Side-chain swaps in a minibinder against a transthyretin-like protein

The target was a transthyretin-like family protein from the nematode Panagrolaimus, or possibly one domain of it. The site spanned several strands and a neighbouring loop, where charged side chains lay among small nonpolar patches.

Target sequence: MFGFSTAGLLSRTQSTAIRGSVICGGKRFGTVRLELWDKDRTDPDDLMMKPVKISYGDTFTLEGKENELTTIDPELRIIHNCGYENERCLKKSIVLISDEYVTDGPIPKKLFRAGTIDLRKMKSTDTKECN

Starting sequence of the 78-residue minibinder: GPEYEQDELADALDEEEDPELLEDIVTAFKDFKDALEQGAPPGEVMEKFQYYEMLKRFYEESLRRRAERRARRAAAAQ

All structures and binding effects described here were computed, and none was measured.

The starting binder met the target with two helices. On helix 1, Asp18 formed salt bridges with target Arg19 and Arg113, and Glu20 hydrogen-bonded to target Thr59. Binder Leu21 rested against target Arg19, whose charge was also paired with binder Asp24.

On helix 2, Met54 lay across target Thr61 and Glu63, Leu55 met target Thr61, and Phe58 sat against target Ala17 and Leu111. Binder Arg57 made a salt bridge with target Glu63, leaned on target Ile107 and hydrogen-bonded to the backbone of target Pro108. Binder Arg65 stood near the like charge of target Arg113.

Trial 1 made the swap Tyr51Phe in binder helix 2. What it produced was far weaker predicted binding. The tyrosine had only grazed target Thr61, yet without its hydroxyl the binder could not be placed on the target with confidence. So faint a contact did not explain so large a loss.

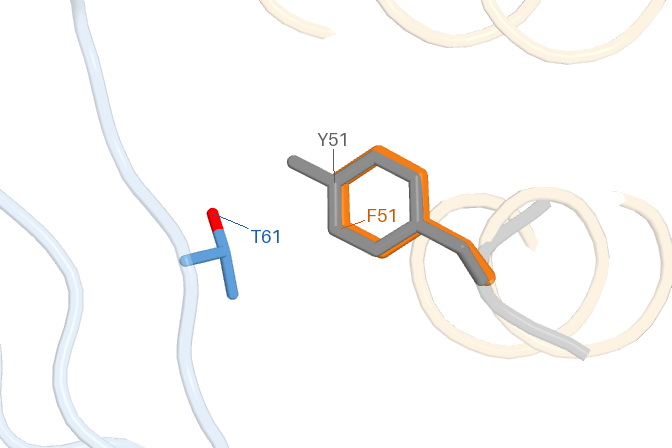
Tyr51Phe is overlaid on the earlier pose near target Thr61, with the old side chain gray, the new one orange and target residues blue. These views use one predicted model apiece and draw its polar contacts as dashes; a bond that most other predictions lack is treated as absent in the text.

Trial 2 tested Glu61Asp, also in helix 2. All told, the variant was predicted to bind more weakly than the best design so far. The glutamate had just reached target Lys109, whereas the aspartate made no lasting contact. Aspartate has the same charge on a chain one carbon shorter, so reach toward the lysine may have mattered.

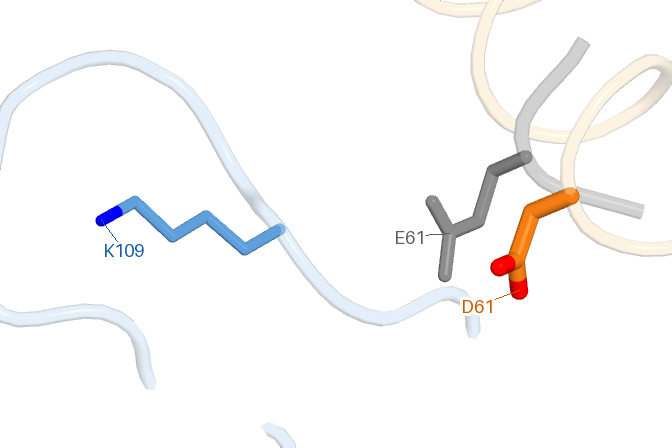
Glu61Asp is shown with target Lys109.

In trial 3, our model estimated that Tyr51Lys left binding about unchanged. The lysine gave up the tyrosine's light touch on target Thr61 and found no steady partner. Elsewhere, binder Glu17 gained a salt bridge with target Arg113 and binder Phe58 met target Pro108, while binder Asp18 lost its bridge to target Arg19. These changes may have cancelled out, and the swap was not kept.

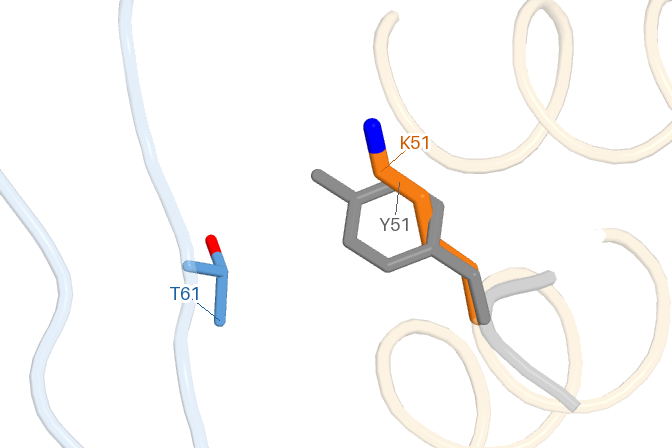
Tyr51Lys is shown beside target Thr61.

Trial 4 introduced Glu17Arg in helix 1. It seemed from the prediction that this variant bound far less strongly than the best design so far. The glutamate had been at the edge of contact with target Arg113, and the variant had no reliable bound position. Reversing the charge probably set up repulsion with this arginine-bearing side of the site.

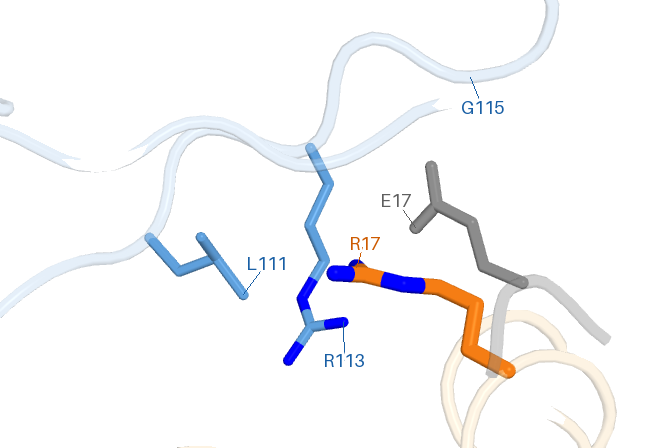
Glu17Arg is overlaid on the earlier pose with target Leu111, Arg113 and Gly115.

Trial 5 tried Phe58Leu in helix 2. What this produced, where the target was concerned, was much weaker computed binding. The ring had rested on target Ala17 and Leu111, and with leucine no convincing complex emerged. Leucine is also hydrophobic, which suggested that the patch needed the size or flat face of the ring as well.

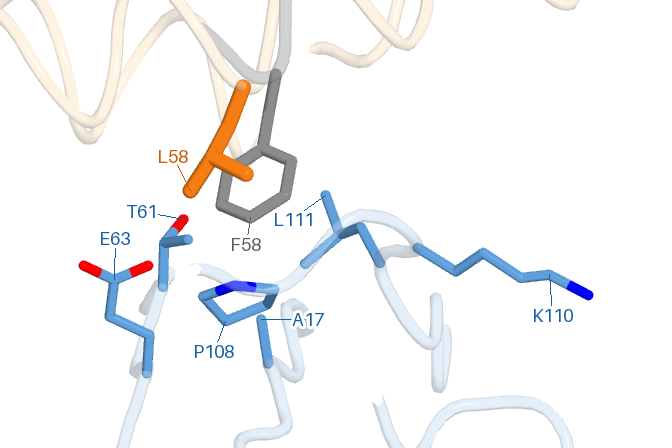
Phe58Leu is overlaid on the earlier pose among target Ala17, Thr61, Glu63, Pro108, Lys110 and Leu111.

Trial 6 made Phe58Gly. All told, the modelled variant bound the target far more weakly, and its placement was uncertain. Glycine left no side chain to cover target Ala17 and Leu111. It also tends to destabilize helices, which may have added to the cost.

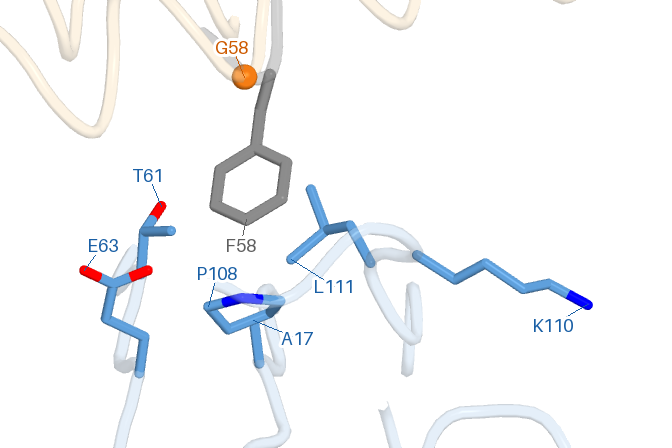
Phe58Gly is overlaid on the earlier pose among target Ala17, Thr61, Glu63, Pro108, Lys110 and Leu111.

In trial 7, our model estimated that Lys30Asn made little difference to binding. Neither side chain at this helix 1 position engaged the target steadily, which probably explained the tolerance. Binder Phe58 picked up a contact with target Pro108 without evident benefit, and the starting sequence remained the best design so far.

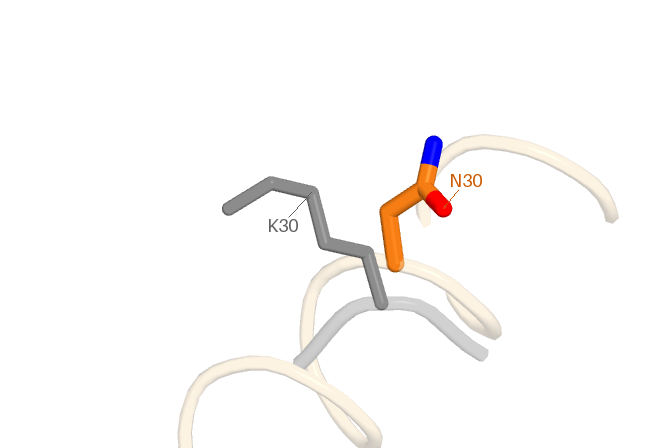
Lys30Asn is shown with no target residue close enough to draw.

Trial 8 turned to Leu21Gln in helix 1. The variant appeared in the model to bind much less strongly than the best design so far. Leucine had lain against target Arg19, and with glutamine the binder had no dependable placement. An arginine offers a hydrocarbon stem as well as a charged tip, and a polar amide may have suited that surface less than leucine's particular shape did.

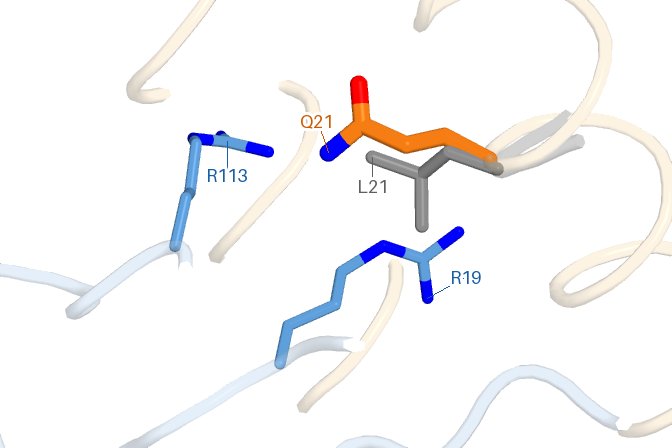
Leu21Gln is overlaid on the earlier pose with target Arg19 and Arg113.

Trial 9 tested Leu21Tyr. What the swap produced was a large fall in predicted binding. The leucine contact with target Arg19 was given up, and no trustworthy arrangement took its place. A ring can stack against arginine, but this one may have been too bulky or wrongly angled for the space.

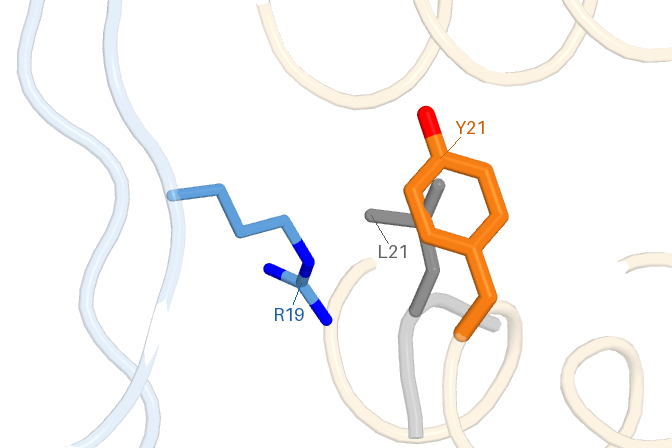
Leu21Tyr is overlaid on the earlier pose beside target Arg19.

Trial 10 made Met54Arg in helix 2. Overall, the variant was expected to bind far more weakly. Methionine had stretched over target Thr61 and Glu63. Although arginine could in principle have paired with that glutamate, the model found no clear way to seat the binder. A flexible nonpolar chain seemed to suit this strand surface better than a charged one, which is costly to take out of water.

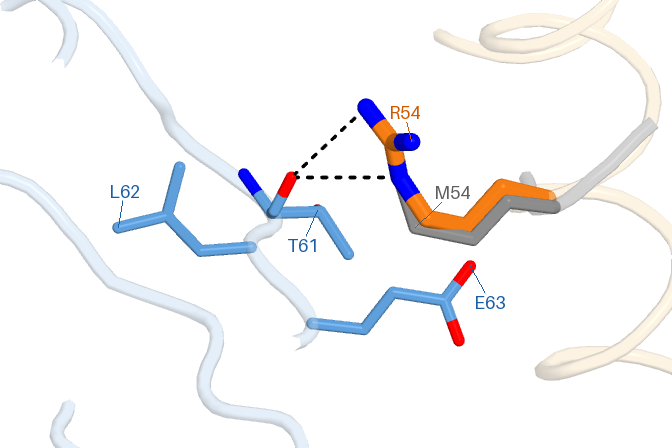
Met54Arg is shown with target Thr61, Leu62 and Glu63.

In trial 11, our model estimated that Met54Tyr greatly diminished binding. Methionine's fit over target Thr61 and Glu63 again gave way to an uncertain complex. A rigid ring probably could not follow the surface as the slender methionine had. Together with the arginine result, this suggested little room for larger, more polar side chains.

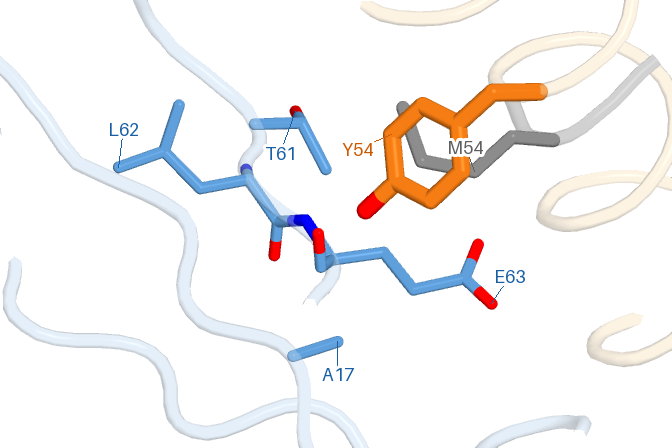
Met54Tyr is shown with target Ala17, Thr61, Leu62 and Glu63.

Trial 12 tried Leu21Ile. By the prediction, this variant bound far less strongly than the best design so far, and it could not be positioned reliably. Isoleucine matches leucine in size and is similarly hydrophobic, but it branches nearer the backbone. The contact with target Arg19 in this pose therefore seemed to depend on exact shape.

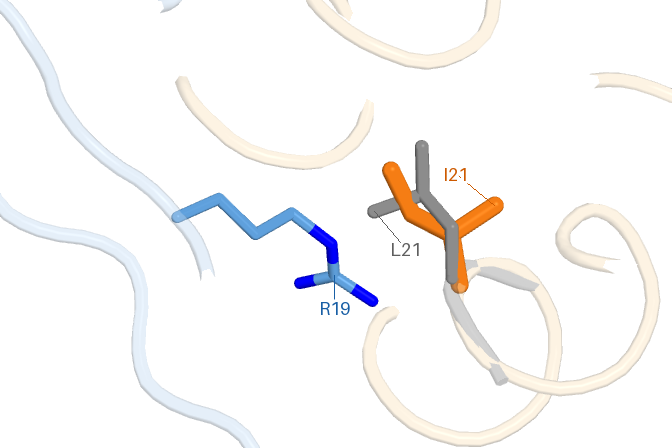
Leu21Ile is overlaid on the earlier pose beside target Arg19.

Trial 13 tested Tyr51Leu. What it produced was tighter predicted binding, and the variant became the best design so far. Where tyrosine had only brushed target Thr61, leucine packed against it, and the binder shifted on the target. Binder Asp24 now lay against target Arg19 and gained a salt bridge with target Arg113, while binder Phe58 reached target Pro108.

The shift had costs too. Binder Asp18 lost its bridge to target Arg19, binder Glu20 lost its hydrogen bond to target Thr59, and binder Leu21 came away from target Arg19. A compact aliphatic side chain may have let the helices settle in a way that the aromatic rings and lysine had not, so the gain probably reflected the whole rearrangement.

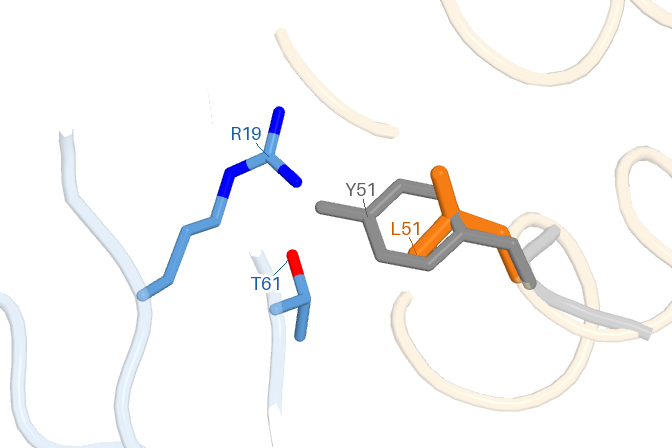
Tyr51Leu is shown with target Arg19 and Thr61, with the old binder laid onto the new pose.

Trial 14 added Leu55Gln in helix 2. All told, the variant was computed to bind more weakly than the best design so far. In the shifted pose, binder Leu55 had rested on target Arg19, and glutamine exchanged that contact for a hydrogen bond to target Thr61. The new bond apparently did not repay the lost packing, perhaps because both partners could already bond with water.

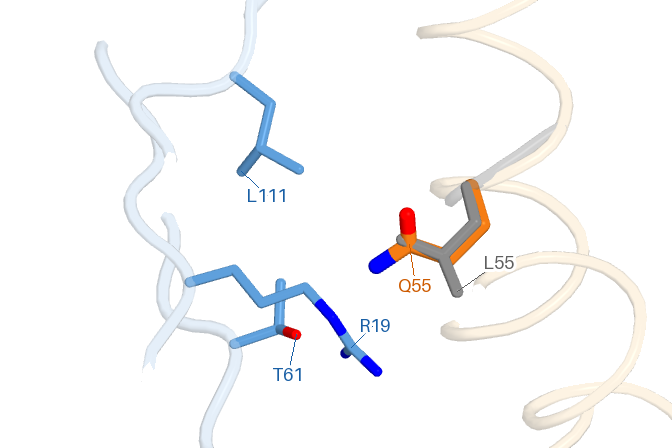
Leu55Gln is shown with target Arg19, Thr61 and Leu111.

In trial 15, our model estimated that Leu21Val boosted binding, and Tyr51Leu + Leu21Val became the best design so far. Since the shift, binder Leu21 had only skimmed target Leu111 and Arg113. Valine settled against target Arg113, perhaps because its shorter chain allowed a closer approach. Valine branches near the backbone just as isoleucine does, but isoleucine had been tried in the starting design, where this position faced target Arg19. Either the smaller size or the new surroundings could have accounted for the difference.

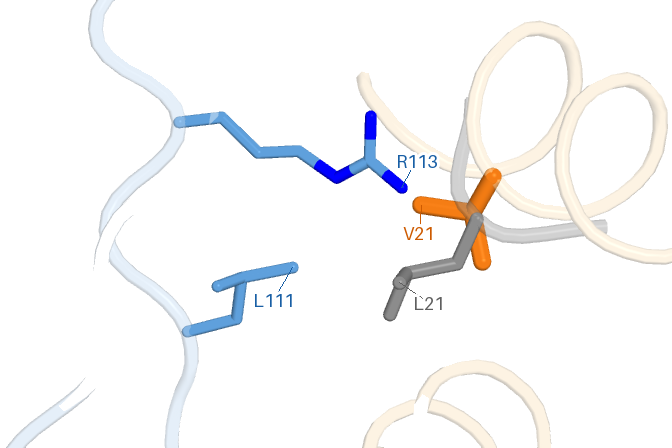
Leu21Val is shown with target Leu111 and Arg113.

Trial 16 introduced Glu53Ala in helix 2. It seemed that the modelled variant bound about as strongly as the best design so far, and the swap was not carried forward. Neither glutamate nor alanine held a contact with the target. Successive residues point in different directions around a helix, so a position next to binder Met54 could plausibly matter little.

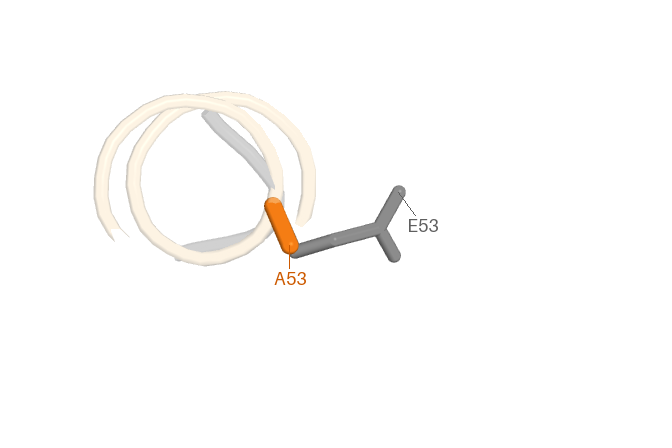
Glu53Ala is shown with no target residue near enough to draw.

Trial 17 made Leu55Ser. What this produced was weaker predicted binding. Leucine had covered part of target Arg19, whereas the small, polar serine found no stable partner, and binder Val21 also lost its hold on target Arg113. Along with the glutamine result, this pointed to a need for nonpolar bulk at binder position 55.

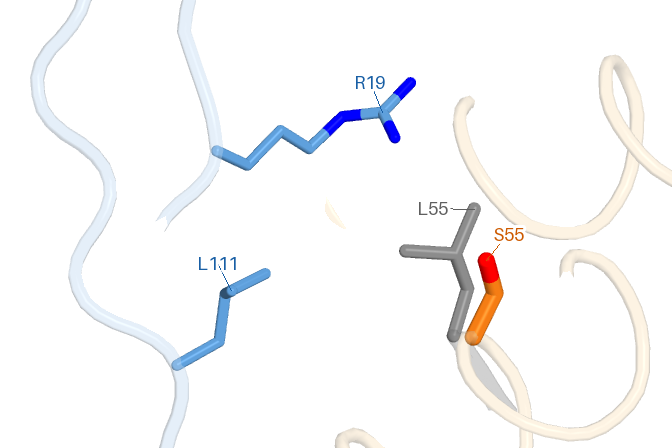
Leu55Ser is shown with target Arg19 and Leu111.

Trial 18 tested Phe58His. All told, the variant was predicted to bind far more weakly. In the best design so far, the phenyl ring nestled among target Ala17, Pro108, Lys109, Lys110 and Leu111. With histidine, the model could not settle on a complex. The smaller, more polar ring probably matched these surfaces poorly despite being flat and aromatic.

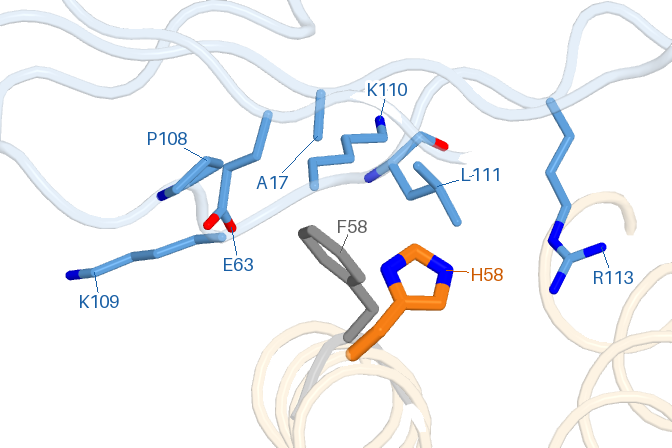
Phe58His is overlaid on the earlier pose among target Ala17, Glu63, Pro108, Lys109, Lys110, Leu111 and Arg113.

In trial 19, our model estimated that Phe58Asp sharply diminished binding. The ring's contacts with target Ala17 and the loop were given up, and no credible bound arrangement remained. Target Lys109 and Lys110 might have attracted an acid, but a short, charged side chain was presumably a poor substitute against target Ala17, Pro108 and Leu111.

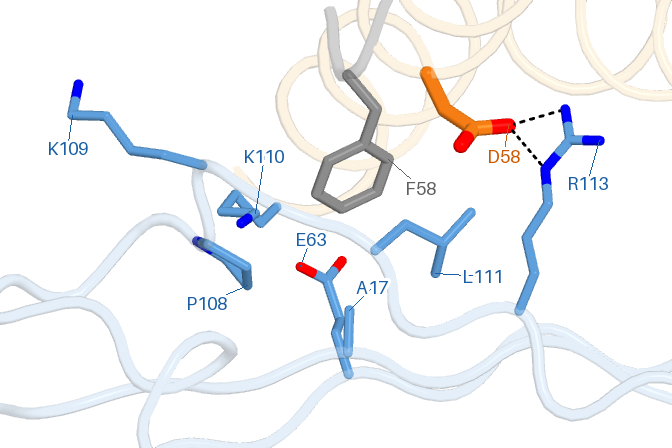
Phe58Asp is shown among target Ala17, Glu63, Pro108, Lys109, Lys110, Leu111 and Arg113.

The best design overall carried Tyr51Leu + Leu21Val. It was predicted to bind far better than the starting design, and its interface was modelled with confidence.

Final sequence: GPEYEQDELADALDEEEDPEVLEDIVTAFKDFKDALEQGAPPGEVMEKFQLYEMLKRFYEESLRRRAERRARRAAAAQ

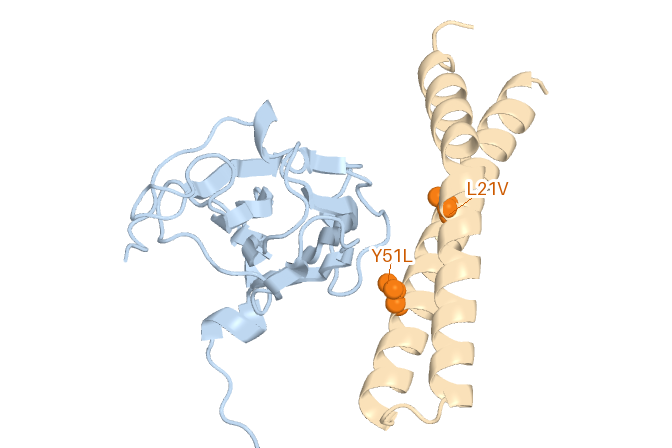
The whole final complex is shown with the target pale blue, the binder pale orange and the side chains that differ from the start as orange spheres.

Taken together, the predictions favored a binder with closely fitted nonpolar side chains on helix 2. Binder Phe58 filled the space between target Ala17 and the loop from Pro108 to Leu111, and none of its four replacements was tolerated. Along the strands, the preferred binder residues were Met54 over target Thr61 and Glu63, Leu51 on target Thr61 and Leu55 on target Arg19. With Leu51 present, the small Val21 on helix 1 was favored against target Arg113.

Around these residues, the predictions largely favored complementary charge. In the final model, binder Asp24 paired with target Arg19 and Arg113, binder Glu20 with target Arg113, and binder Arg57 with target Glu63, although no swap tested those binder positions. Binder Glu61 lay against target Lys109, and glutamate had fared better there than the shorter aspartate. Binder positions 30 and 53, away from the contacts, each tolerated the one swap tried.

The predictions argued against a positive charge at binder position 17, phenylalanine at 51, larger and more polar residues at 54, polar residues at 55, and smaller or more polar ones at 58. In the starting pose, they also disfavored glutamine, tyrosine and isoleucine at 21. Hydrophobic character alone was not enough, and the strongest predicted binding came when each side chain's shape suited the patch of target it faced.